A tryptophan on a loop, with several other aromatic residues around it, is the most distinctive residue of this site on PHLOEM PROTEIN 2-LIKE A9-like, a protein from rosids. The binder is a 68-residue miniprotein. Its structures and all effects on binding are computed, so they are plausible estimates and not measurements.

Target sequence: MSIRPHHEAVPAELEMQKDPVMSWVLKPRALNIVWGNDPRYWKMPVGKEDPAELLQVCWLEVTGSINDPQMVKGKTYEISFEVEMKEDAFGWNGSSVFMLAKAGKRGTYKGQKITLSDNKDGNRKRITIDKRFEVQNDNHDNTLYFGLYEVWSGRWKGGLLIYQAKVSQTSSNHN

Starting binder sequence: MILKIEELEPNHWLNVDGEWIDALAFPEEIDGEEKYVLLIQDRDGNRLRIPISDTVNIDDAYKLLKEQ

The two are predicted to dock like this:
Amino acid sequence: MSIRPHHEAVPAELEMQKDPVMSWVLKPRALNIVWGNDPRYWKMPVGKEDPAELLQVCWLEVTGSINDPQMVKGKTYEISFEVEMKEDAFGWNGSSVFMLAKAGKRGTYKGQKITLSDNKDGNRKRITIDKRFEVQNDNHDNTLYFGLYEVWSGRWKGGLLIYQAKVSQTSSNHN
Amino acid sequence: MILKIEELEPNHWLNVDGEWIDALAFPEEIDGEEKYVLLIQDRDGNRLRIPISDTVNIDDAYKLLKEQ
């Protein structure tokens, strides 16, 4: 008997937008969330505007993919997560969280470190974490893979709310 | 079970001997050369980090994970 603890992305939850630029919005159910189907570790949203809530994990892995012919080779994309650190967030100080992205299954990851902090002030504030990636198609596979990762420390962490991820085509210059 | 690197990259789900484990193959620069490193972890927090080639025998890695 197979137990499936991970939340698998629901494709219908991905929404494309054109204004002001081409973008793709991934609500939490459009993301792959490791251990997301185990209520000891995550609370998955019921409502469309509700966040996914990380209760606690040692292995943070939240990923998305975009397989859309409107993604243009050689363009730069801004990948963002809209998040909130709950007043009881823990385990983030001193952890190296990475946002990673690649084009194609065999593409090279590009990584950028992000900083998340425990919420010692108790203040609730929704923040946007965005990074720019130049993503190249290596193998005629135009799928963009991206994610938020903290899989190295082995530290328990929790109290993160994820409202959405967004991939936006940026204003490119001619260069 | 022998897996290719692309079967270990994002959205990978492993069940070995009835246990779900976390796994990621990630490229790192080691001694000036890009190599893939397998990261695996079980639910008890046992972790293994090993360099790999184009394939990995996941059963062997799992055994090492449990033996450390």

The tryptophan is target W59. The site also includes the aromatic W35, Y109 and Y149 and the charged D38, R40, E61 and K102. Each mutant is made from, and compared with, the best design so far, called the parent. All substitutions are in the binder.

## Mutant 1: A23M and L24I

A23M and L24I, neighbours in strand 2, are predicted to diminish binding. One lengthens a small side chain, and the other moves a branch closer to the backbone. Neither parent nor mutant can be placed reliably on the target, so contacts cannot explain the result.

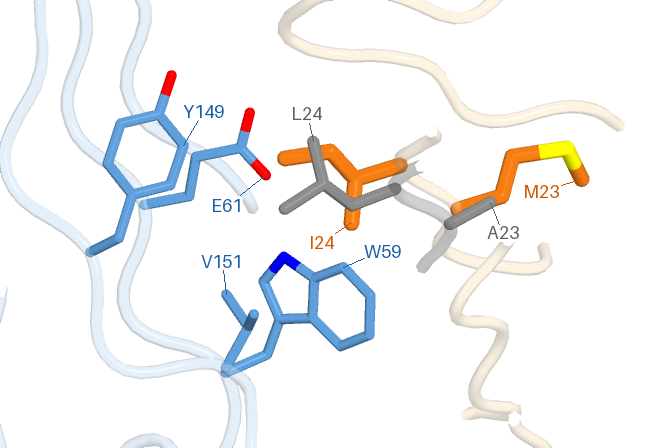
L24I and A23M are shown with target W59, E61, Y149 and V151, with old side chains gray, new ones orange and target residues blue. Only one of the repeated predictions is pictured each time, with dashes for its possible hydrogen bonds; the discussion ignores those that don't recur across predictions.

## Mutant 2: E9V and L24Y

With E9V in a loop and L24Y in strand 2, predicted affinity is lower. The pair removes a negative charge and adds a bulky ring, but the binding mode remains uncertain and their effects cannot be separated.

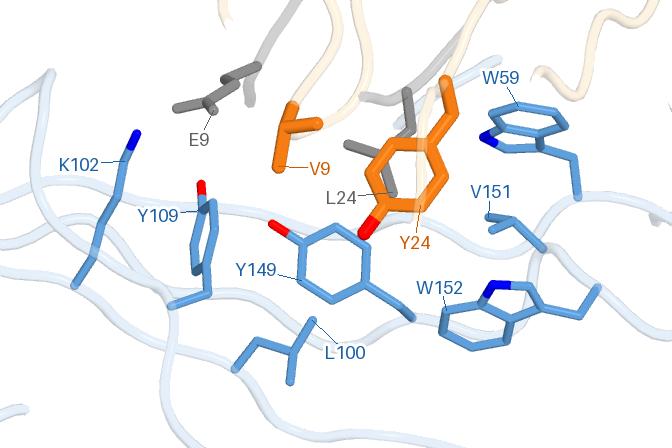
L24Y and E9V are shown with target W59, K102, Y109 and Y149.

## Mutant 3: W20D and Q41L

Combining W20D in a loop with Q41L in strand 3 is predicted to diminish binding. A large aromatic side chain becomes a small acid, and an amide becomes a hydrocarbon. There is no dependable model of the complex to show which matters.

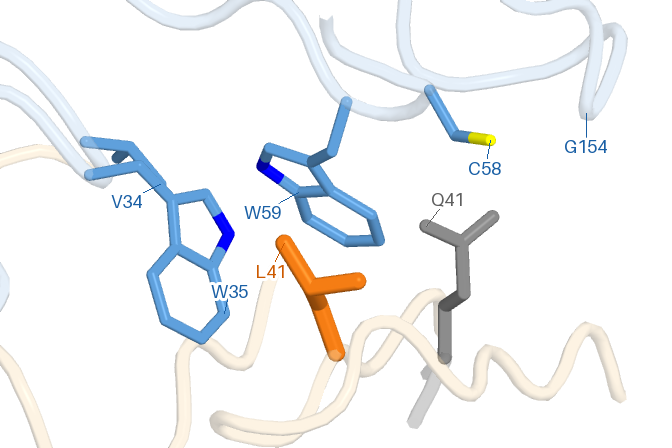
Q41L is shown with target V34, W35, C58 and W59.

## Mutant 4: D22N and R43K

D22N in strand 2 and R43K in a loop leave predicted affinity about the same. Both are conservative: asparagine keeps the shape of aspartate without its charge, and lysine stays positive. The placement is still unresolved, and the parent is retained.

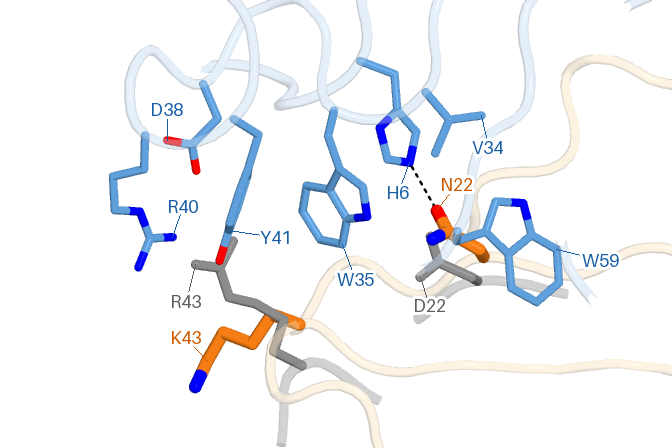
D22N and R43K are shown with target W35, D38, R40 and W59.

## Mutant 5: W20I and D22M

When loop residue W20 becomes isoleucine and strand residue D22 becomes methionine, predicted affinity is lower. Removing the charge at position 22 is not enough in this combination, which again yields no trustworthy contacts.

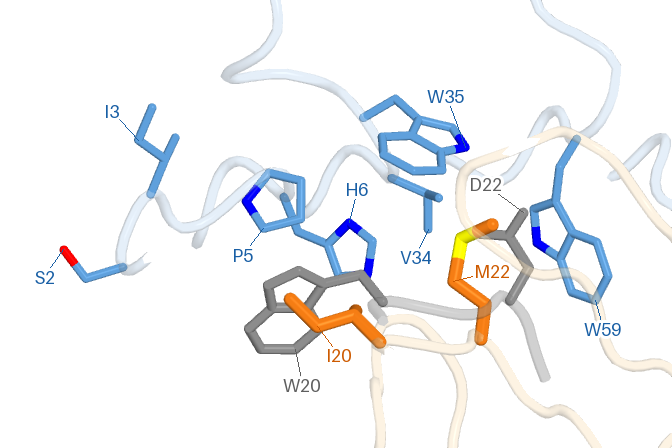
D22M and W20I are shown with target P5, H6, W35 and W59.

## Mutant 6: E9D and W20V

The loop substitutions E9D and W20V are predicted to diminish binding. The complex remains ill defined. Every mutant that has lost the ring at position 20 has fared worse, suggesting that it is useful, although each also carries a second substitution.

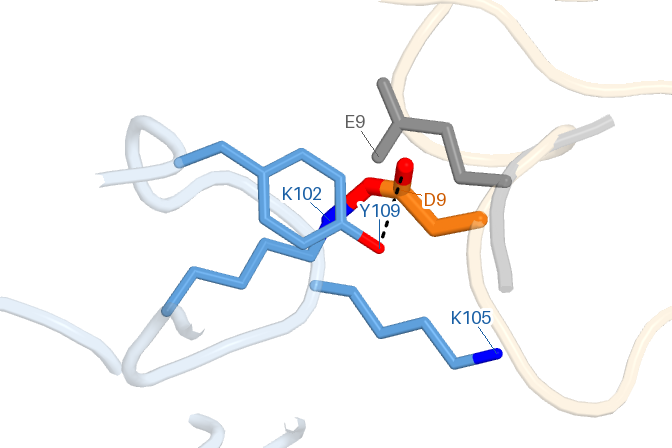
E9D is shown with target K102, K105 and Y109.

## Mutant 7: F26I and E34D

For F26I in strand 2 with E34D in strand 3, predicted affinity is lower. A flat ring gives way to a branched side chain, and an acid is shortened. Without a reliable placement the cause is unknown, and the starting design is still the parent.

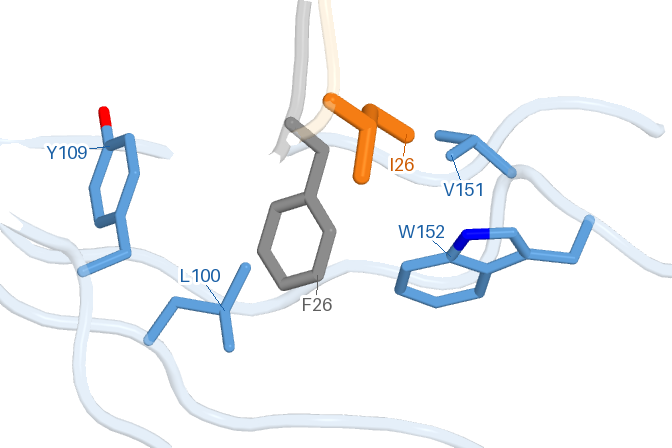
F26I is shown with target L100, Y109, V151 and W152.

## Mutant 8: P10Q and D22A

P10Q in a loop and D22A in strand 2 are predicted to boost binding greatly. The binder now has a well-defined position, with Q10 against target K105 and A22 against target W59.

A methyl group plausibly suits the tryptophan surface better than a carboxylate, which is costly to remove from water. Replacing proline may also free the loop to fit the target. Neither substitution is tested alone, so they share the credit, and both pass into the new parent.

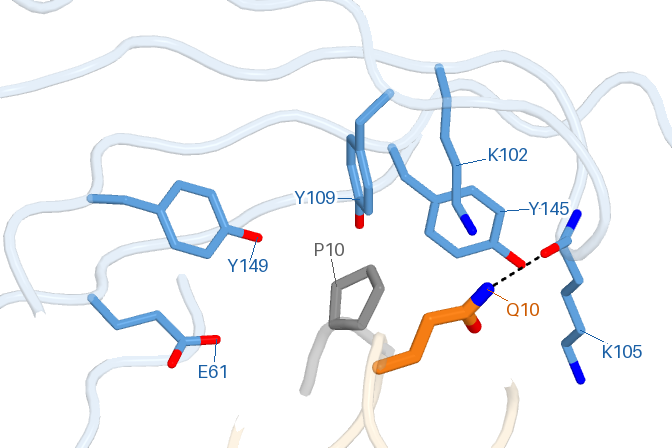
P10Q is shown with target K102, K105, Y109 and Y145.

## Mutant 9: D42V and R47W

With D42V in strand 3 and R47W in strand 4, predicted affinity is lower. Position 42 only grazes target W35 in either form. Binder R47 donates a hydrogen bond to the backbone of target V151 and lies against G154, whereas tryptophan keeps only the G154 contact. The lost bond may outweigh gains elsewhere, including a salt bridge from binder E9 to target K102.

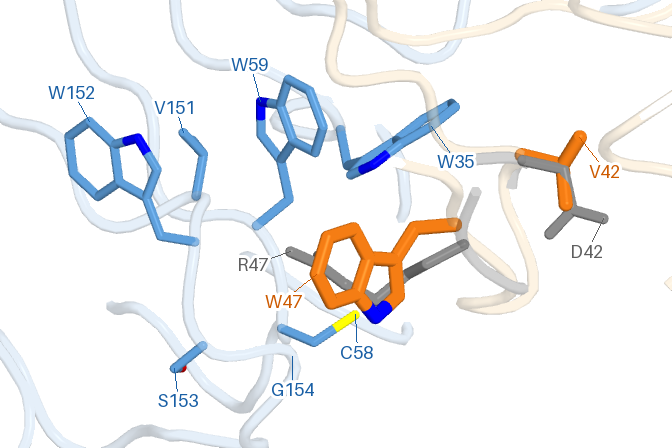
R47W and D42V are shown with target W35, V151 and G154.

## Mutant 10: Q41M and R43E

Q41M in strand 3 and R43E in the following loop are predicted to diminish binding sharply. Binder R43 rests on target P5 and W35 and forms a salt bridge with D38, although it also sits near the positive R40. Glutamate loses the bridge and the P5 contact while adding a backbone hydrogen bond to R40.

Methionine extends the packing of position 41 from target W59 to W35 and C58, so the charge reversal is the likelier cause.

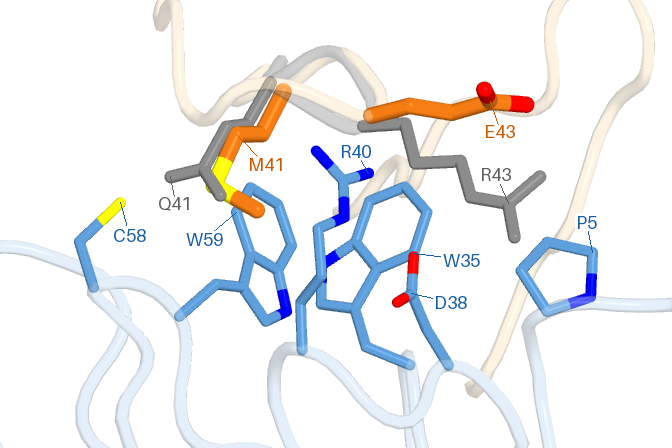
R43E and Q41M are shown with target W35, D38, R40 and W59.

## Mutant 11: H12I and F26M

With H12I in a loop and F26M in strand 2, predicted affinity is higher. Binder H12 has no stable partner, but I12 packs against target H6, E8 and N32 and makes a backbone hydrogen bond to R4. Its neighbour W13 gives up target H6 and N32. Position 26 moves from target W152 to Y109.

Elsewhere, binder E9 pairs with target K102 and meets Y109, while binder E6 reaches target K105. A better-seated loop is a reasonable explanation, though either substitution could contribute. Both are carried forward.

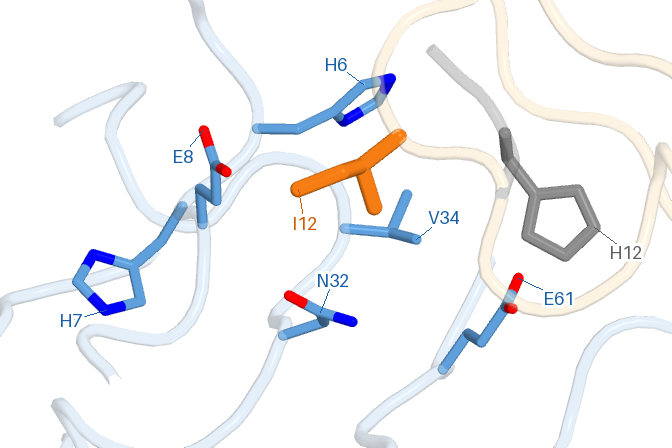
H12I is shown with target H6, E8 and N32.

## Mutant 12: Q10M and A23L

Q10M in the loop and A23L in strand 2 are predicted to diminish binding. In the current parent, Q10 sits against target T63 and hydrogen bonds to the backbone of G64 and F146. Methionine lacks the amide for these bonds and lies against target K105 and Y145 instead. Position 23 makes only marginal contact before or after, so the lost amide probably matters more.

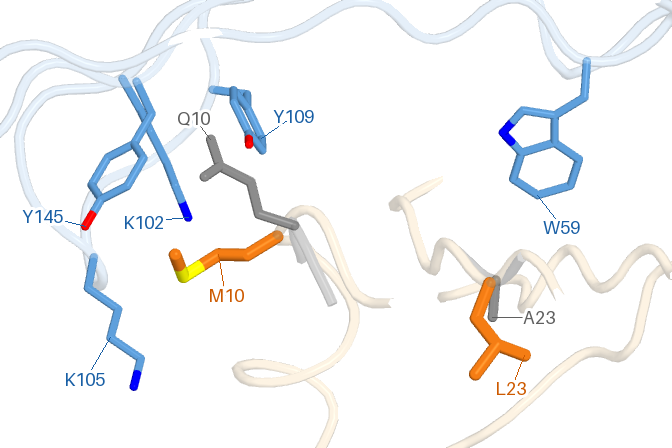
Q10M and A23L are shown with target W59, K105 and Y145, with the parent superimposed on the mutant's pose.

## Mutant 13: Q10L and D42I

Pairing Q10L in the loop with D42I in strand 3 makes predicted affinity much lower. The mutant no longer has a reliable position on the target. Leucine cannot reproduce the side-chain hydrogen bonds of Q10, which may explain part of the loss. Binder D42 only brushes target W35, but replacing it could affect the binder's own structure.

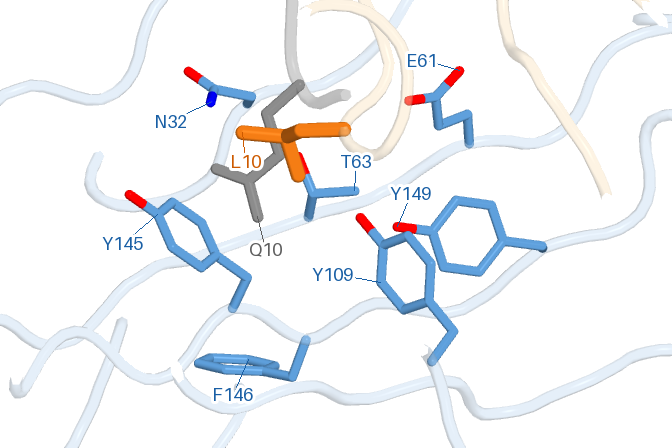
Q10L is shown with target T63, Y145 and F146, with the mutant superimposed on the parent's pose.

## Mutant 14: W20Y and M26Y

With W20Y in a loop and M26Y in strand 2, predicted affinity is essentially unchanged. Y20 keeps the contacts with target R4 and P5 and exchanges W35 for H6, consistent with one aromatic ring standing in for another. Y26 leaves target Y109 for W152, the partner of the original phenylalanine. The parent is kept.

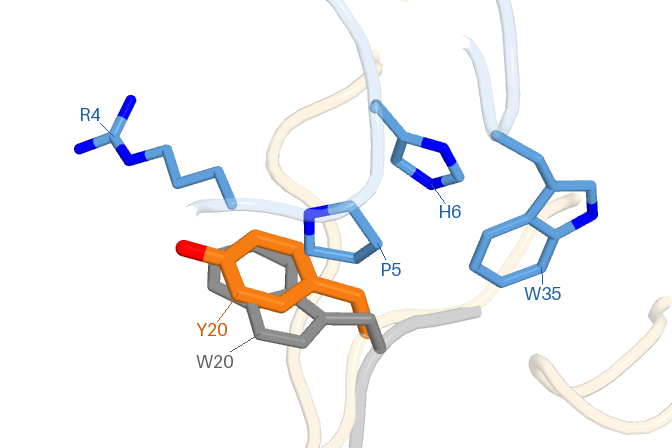
W20Y is shown with target R4, P5, H6 and W35.

## Mutant 15: G45V and R47L

G45V and R47L, both in strand 4, are predicted to diminish binding. Valine packs against target Y41, C58 and W156, where glycine hardly reaches C58. Leucine finds target W59 but loses the G154 contact and the hydrogen bond to V151. Binder Q10 also loses target T63 and G64. As in mutant 9, added hydrophobic bulk seems a poor exchange for hydrogen bonding to the target backbone.

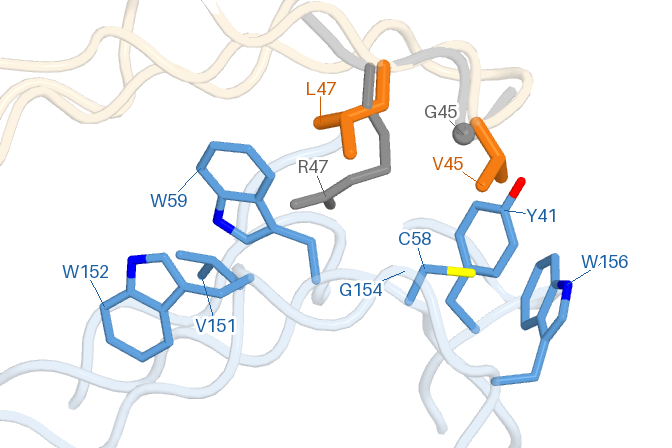
R47L and G45V are shown with target Y41, C58, W59, V151 and W156.

## Mutant 16: I12N and L24Q

For I12N in the loop with L24Q in strand 2, predicted affinity is far lower. Both new amides hydrogen bond to target E61. However, N12 loses the packing of isoleucine, and its backbone bond shifts from target R4 to H6. Q24 keeps target W59 but loses Y149, and binder Q10 loses its bonds to target G64 and F146. The new polar contacts apparently cannot repay these losses.

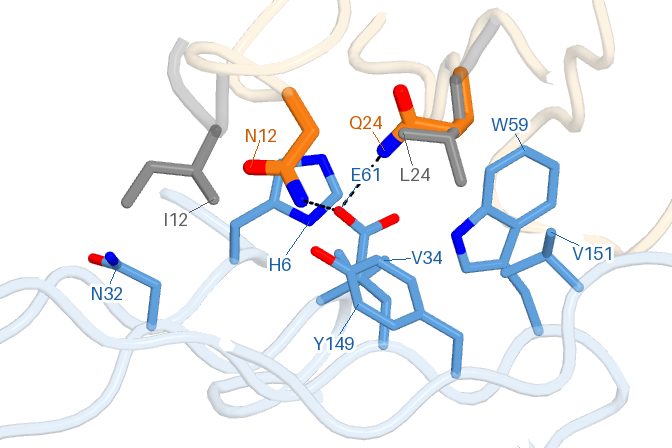
I12N and L24Q are shown with target H6, N32, W59, E61 and Y149.

## Mutant 17: Q10L and R43V

The loop substitutions Q10L and R43V are predicted to diminish binding severely. L10 lies against target K102, K105 and Y145, without the glutamine's hydrogen bonds. V43 retains target W35 and the backbone bond to Y41 but loses P5 and the D38 salt bridge. Binder I12 loses its packing too. Removing two polar anchors together probably accounts for the size of the effect.

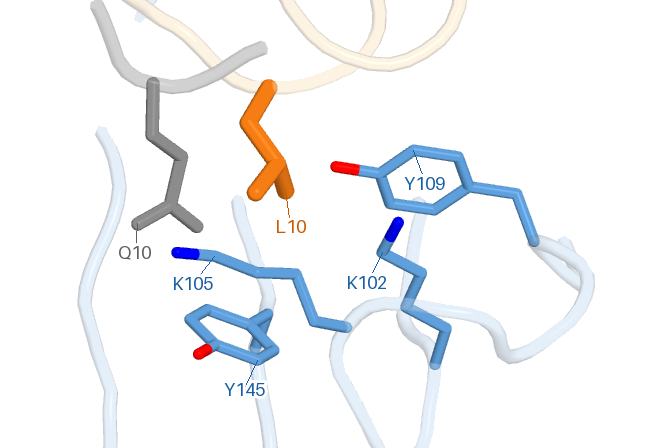
Q10L is shown with target K102, K105, Y109 and Y145, with the parent superimposed on the mutant's pose.

## Mutant 18: Q41H and R43I

With Q41H in strand 3 and R43I in the adjoining loop, predicted affinity is much lower. In the parent, Q41 rests on target W59 and R43 pairs with target D38. The mutant cannot be placed with confidence, so its contacts are unknown, but isoleucine cannot form that salt bridge.

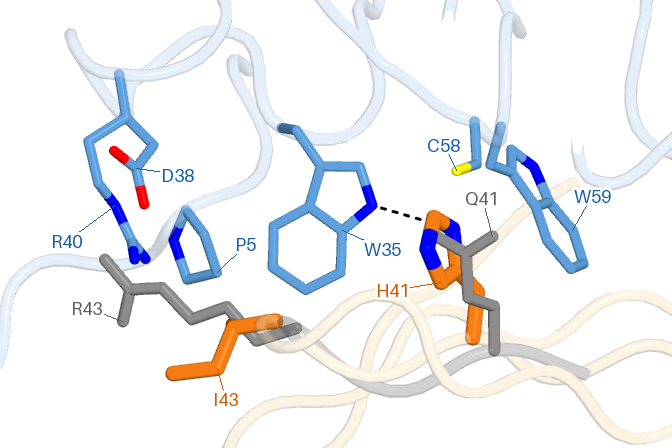
R43I and Q41H are shown with target W35, D38, R40 and W59.

## The resulting design

The best design is mutant 11, which carries P10Q, H12I, D22A and F26M. Its predicted affinity is far higher than that of the start, and its interface is modelled with confidence.

Final binder sequence: MILKIEELEQNIWLNVDGEWIAALAMPEEIDGEEKYVLLIQDRDGNRLRIPISDTVNIDDAYKLLKEQ

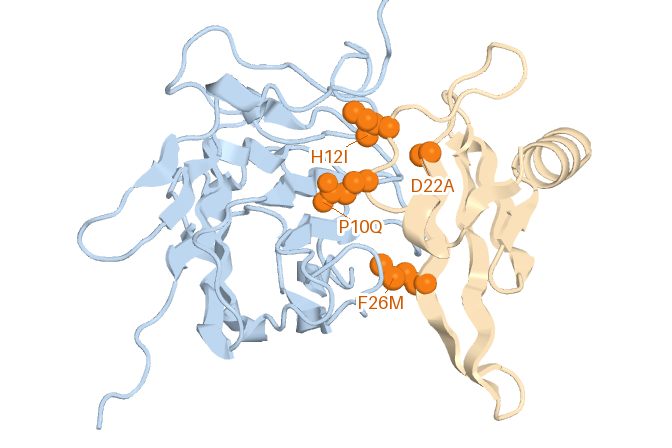
The final complex is shown with the target pale blue, the binder pale orange and the side chains that differ from the start as orange spheres.

## What the target wants

The predictions favor uncharged packing around target W59, supplied by binder A22, L24, L39 and Q41, with a small side chain at 22 and leucine at 24. They also favor isoleucine at 12 and an aromatic ring at 20, both against the target's N-terminal segment. Position 26 appears to accept methionine or tyrosine.

The favored polar anchors are glutamine at 10 for the backbone of target G64 and F146, a positive side chain at 43 for target D38, and arginine at 47 for the backbone of target V151. Binder E9 and D44 add salt bridges to target K102 and R40, respectively.

Because substitutions come in pairs, these preferences are inferences. The predictions argue against keeping proline at 10 together with aspartate at 22, making 12 and 24 polar, removing the ring at 20, reversing the charge at 43, or trading the polar anchors for hydrophobic side chains, even where those gain new contacts.